Substitutions in a minibinder against a Qipengyuania DUF3313 family protein

The starting design was a 92-residue minibinder that placed a helix and a strand against an exposed segment of its target, a DUF3313 family protein from Qipengyuania. All structures and binding outcomes here were predicted from modelled interfaces, not measured.

Target sequence: MGLAQERRLAGRASTIGLLLCIAALTGCGDRFPDYNYKMTVYAGEQQFSSVRHVKVTEGVSIVSRKVEGEAVVIDRNGRTYYALLSRADNADYDAFVAGMALRDHVPRDDVQRSEVQQAIDEWYEEHSTQDSFGDAAEFLQAMVKVEGAHDLPRTLPPRRNREPMQAWPMFVTFSNPSDPRTVREVSPEVIGIDRITIEITDEDVTTGIEERLPYGGKYSAAWREWRSAMPLENFRSRLARNDFVKRPRD

Starting design: MSLIFSPEPDMEEVERLLEIAEKFQKEGATPEEMEELKEEFREFAKKNLPQEEVNVVMNRVATLTDEETLGFFAHLFKALLDGEHEVYLLPP

The binder's fourth helix gathered F72, H75 and L76 around target I62, with binder E68 against target V60 and binder D82 in a salt bridge with target K66. Near the binder's C terminus, Y88 and L90 formed backbone hydrogen bonds with target V63 and S61, respectively. Each step modified the working design, the best variant up to that point.

Step 1, I4N, left the predicted stability of the complex about the same. Neither isoleucine nor asparagine at this position in the binder's first strand held a steady contact with the target. Elsewhere, binder D82 gained a salt bridge to target R249 and binder E84 a hydrogen bond to target S64, without evident benefit. The starting design was retained.

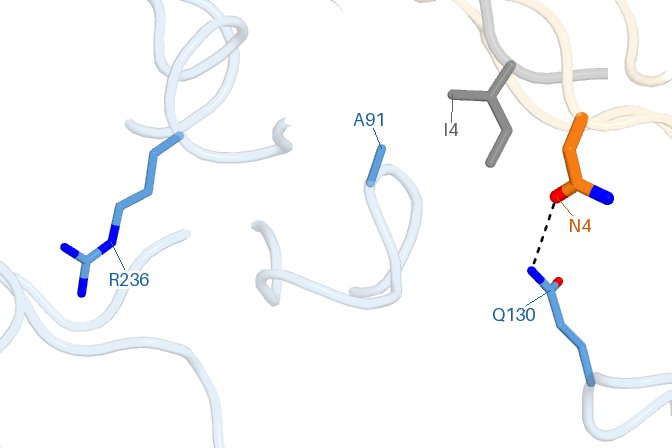
I4N is shown with target A91, Q130 and R236, with the old side chain in gray, the new one in orange and target residues in blue. In every panel, a dashed line is a polar contact in that particular model; only those that persist from model to model count as bonds in the text.

Step 2, E86T/Y88E, was predicted to stabilize the complex greatly. In the binder's second strand, E86 had placed a negative charge near target D92, whereas the neutral T86 hydrogen-bonded to that aspartate and lay against target F96. Binder E88 gave up the tyrosine's contact with target F133, kept the backbone pairing with target V63 and formed a salt bridge with target R65, despite the like charge of target D135 nearby. Better charge matching probably explained the gain, although the substitutions were not tested separately. Both entered the working design.

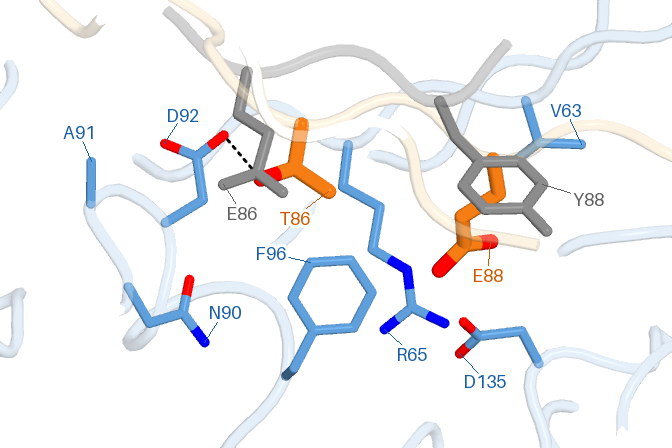
E86T and Y88E are shown with target V63, R65, D92, F96 and D135.

In step 3, E84Y/L89Y made the design far less likely to bind, by the model. Binder E84, in a loop, had rested against target K66, while binder L89, in the second strand, had only grazed target S61 and W123. The variant could not be placed reliably on the target, so no contacts showed which tyrosine was at fault. Neither was kept.

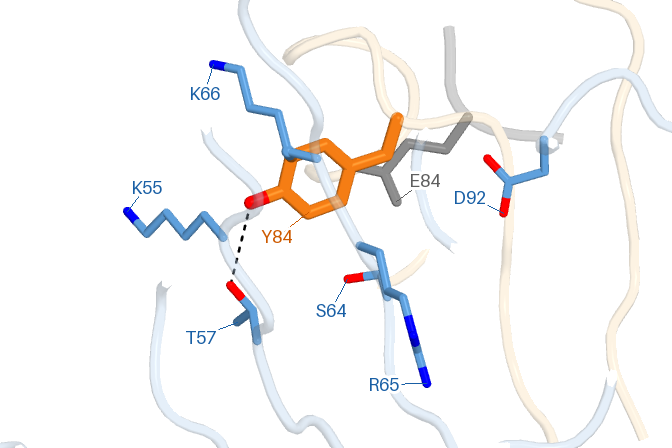
E84Y is shown with target S64, R65, K66 and D92.

Step 4 introduced E68I, which was predicted to destabilize the complex severely. The glutamate in the binder's fourth helix had lain against target V60. Isoleucine might seem a natural partner for valine, but no dependable binding arrangement emerged, leaving the cause unclear. The glutamate stayed.

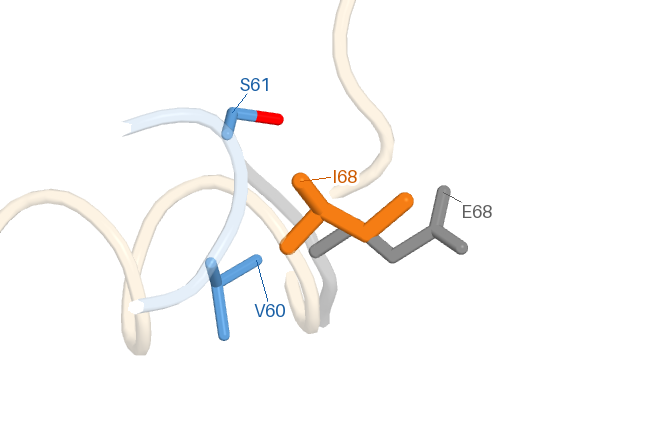
E68I is shown with target V60 and S61.

With R60L/E68F in step 5, the modelled likelihood of binding fell. In the binder's third helix, R60 had only brushed target S61 and W123, and leucine settled against that serine. Binder F68 maintained the contact with target V60. These contacts did not explain the loss, but this step and the previous one together suggested that binder position 68 suited a charged or polar residue better than a hydrophobic one. The pair was discarded.

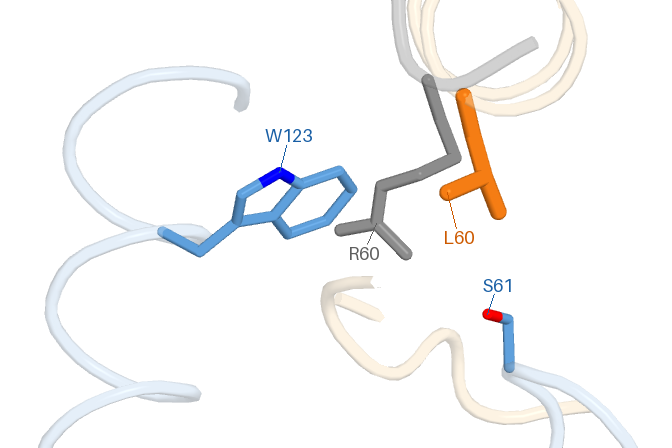
R60L is shown with target S61 and W123.

Step 6, E84Q, was predicted to stabilize the complex. Glutamine lay against target K66 just as glutamate had, and binder D82 regained a packing contact with that lysine that had been lost in step 2. Because glutamine keeps roughly the shape of glutamate without its charge, the benefit may have come from making the binder loop less negative near target D92. Q84 was carried forward.

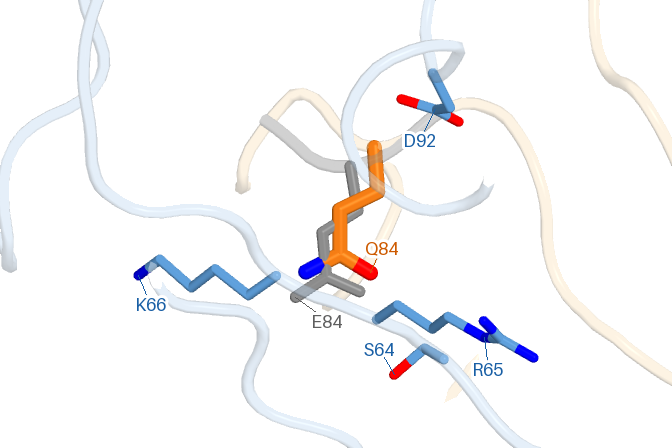
E84Q is shown with target S64, R65, K66 and D92.

For H85E/T86R in step 7, the prediction was a large destabilization. Both binder positions kept their backbone hydrogen bonds to target D92, but the histidine's contact with target A91 and the threonine's side-chain hydrogen bond to target D92 disappeared. Binder D82 also stopped packing against target K66. The arginine still touched target D92 and F96 but formed no salt bridge, and the new glutamate may have been repelled by the aspartate. Their separate effects were unresolved, and both were dropped.

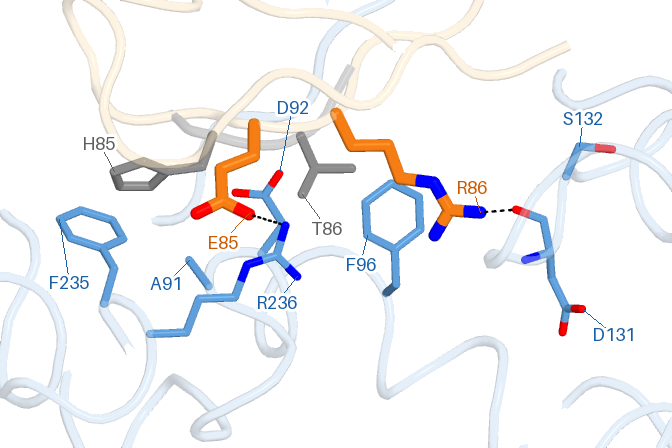
H85E and T86R are shown with target A91, D92 and F96.

Step 8, L76F, made binding less likely in the model. Phenylalanine in the binder's fourth helix met target I62, as leucine had. New contacts appeared elsewhere, including a hydrogen bond from binder H75 to the backbone of target T57, so the contacts offered no clear cause. The larger ring may have fitted less well, and leucine was retained.

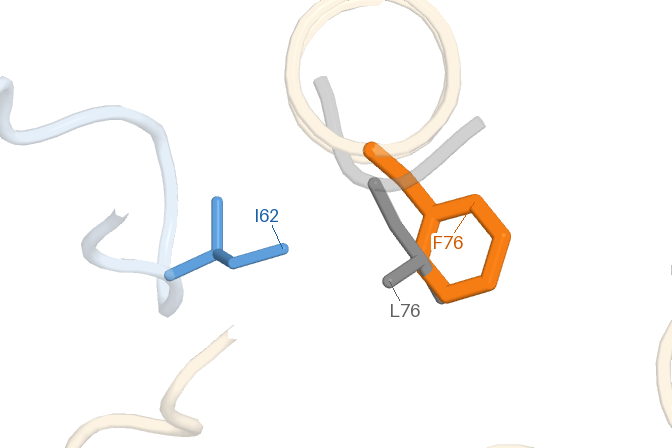
L76F is shown with target I62.

In step 9, L90V was predicted to destabilize the complex. Valine in the binder's terminal loop preserved the backbone pairing with target S61 and the contacts with target F32 and V63, while exchanging target E58 for I62. Binder P92, however, lost its contact with target W123. The shorter, branched side chain may have shifted the tail, and it was not adopted.

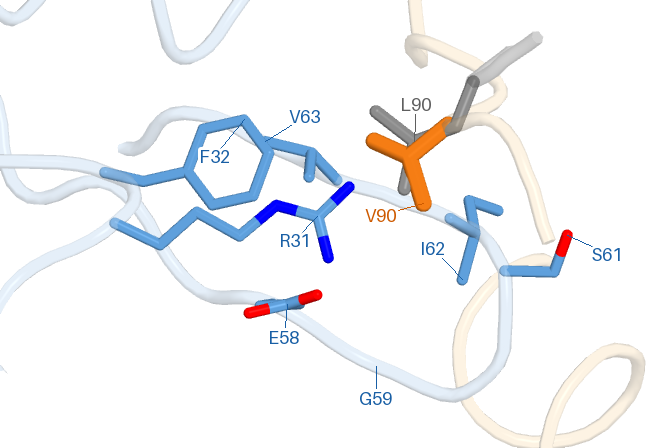
L90V is shown with target F32, E58, S61, I62 and V63.

Step 10, L64K, lowered the predicted likelihood of binding. Leucine in this binder loop had scarcely reached target S61, whereas lysine hydrogen-bonded to it. The new bond may have been too little to repay the cost of drawing a charged group partly out of water. The working design stayed as it was.

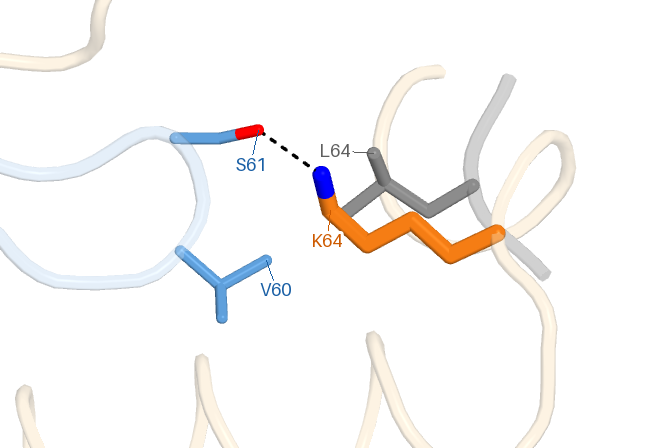
L64K is shown with target V60 and S61.

Step 11 combined E8Y/E88W and was predicted to destabilize the complex. In a binder loop, Y8 replaced a salt bridge to target R238 with simple packing. Binder W88 kept its backbone pairing and touched target F32, V63, D135 and A136, but forfeited the salt bridge to target R65. Binder P91 and P92 also lost contact with target Y124 and W123. These losses plausibly outweighed the gains, which included new bonds to target R249, though neither substitution could be blamed alone. Both were set aside.

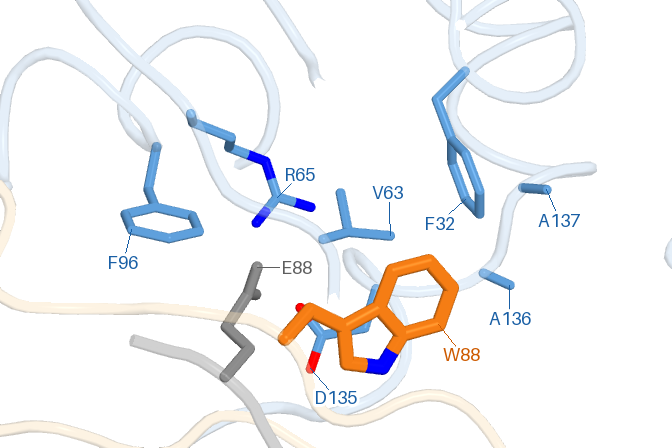
E88W is shown with target F32, V63, R65, D135 and A136.

After H75Q/Q84L in step 12, the design was much less likely to bind, by the model. H75, in the binder's fourth helix, had nestled against target T57, E58, G59 and I62 and hydrogen-bonded to target S64, while binder Q84 had touched target K66. The variant's position on the target was too uncertain to interpret. Losing a ring that supplied both packing and a hydrogen bond was a possible cause, and the pair was rejected.

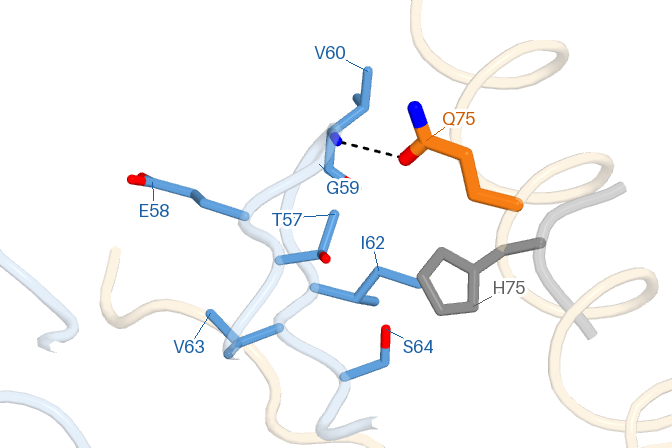
H75Q is shown with target T57, E58, G59, I62 and S64.

Step 13, S2Y/P7D, raised the modelled likelihood of binding. In the binder's first strand, S2 had only skimmed target S128 and Q130, whereas the larger tyrosine lay against target F96, Q130 and S132. In the following loop, binder D7 lost the proline's contact with target F235 and hardly reached target A91 and R238. Binder V56 gained a contact with target H127 and binder Q84 a hydrogen bond to the backbone of target R65, while binder E88 and L90 lost contact with target F96 and E58, respectively. Added aromatic packing was a plausible explanation, but it was not tested alone. Both substitutions joined the working design.

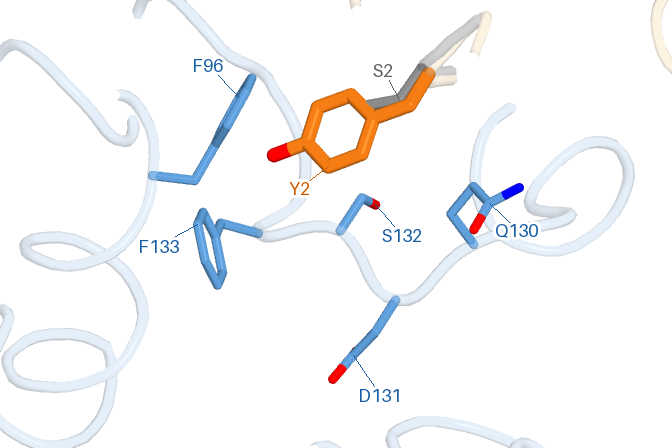
S2Y is shown with target F96, Q130 and S132.

Step 14, L76T/Q84L, made little difference to predicted stability. Binder T76 kept only a marginal contact with target I62, and binder L84 lost the glutamine's hydrogen bond to target R65. Unless the substitutions offset each other, neither interaction was essential. That reading fitted charge removal as the benefit in step 6 and pointed toward H75Q as the problem in step 12. The working design was unchanged.

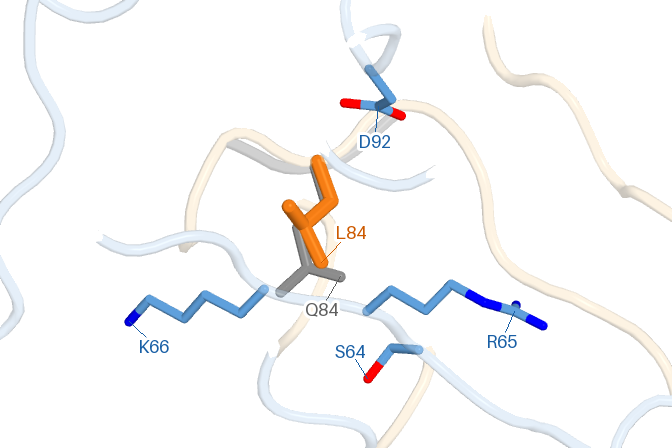
Q84L is shown with target S64, R65, K66 and D92.

The best design overall came from step 13 and carried S2Y/P7D/E84Q/T86 and E88, the last two introduced by E86T/Y88E. By the model, it was far more likely to bind than the starting design, and its interface was predicted with confidence.

Final design: MYLIFSDEPDMEEVERLLEIAEKFQKEGATPEEMEELKEEFREFAKKNLPQEEVNVVMNRVATLTDEETLGFFAHLFKALLDGQHTVELLPP

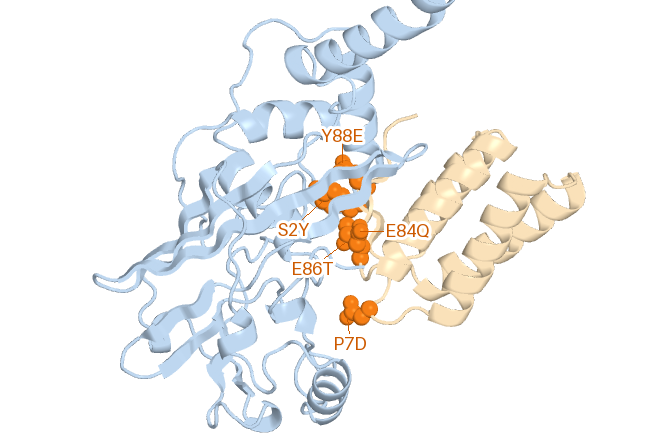
The whole final complex is shown with the target in pale blue, the binder in pale orange and the side chains that differ from the start as orange spheres.

The predictions favored a binder that paired its backbone with target S61 and V63 and surrounded target I62 with binder F72, H75, L76, V87 and L90. Histidine at binder position 75 also hydrogen-bonded to target S64, and leucine was preferred to phenylalanine at 76 and to valine at 90. Near target D92 and R65, the favored binder pattern was an uncharged residue at 84, histidine at 85, a small hydrogen-bonding threonine at 86 and glutamate at 88. Tyrosine at binder position 2, introduced together with aspartate at 7, extended the interface toward target Q130 and S132.

The predictions disfavored hydrophobic replacements for binder E68, lysine at binder position 64, and the pairs E84Y/L89Y, H85E/T86R, E8Y/E88W and H75Q/Q84L. Matching local charge while preserving the existing packing appeared to suit this target better than adding bulk where the binder already made contact.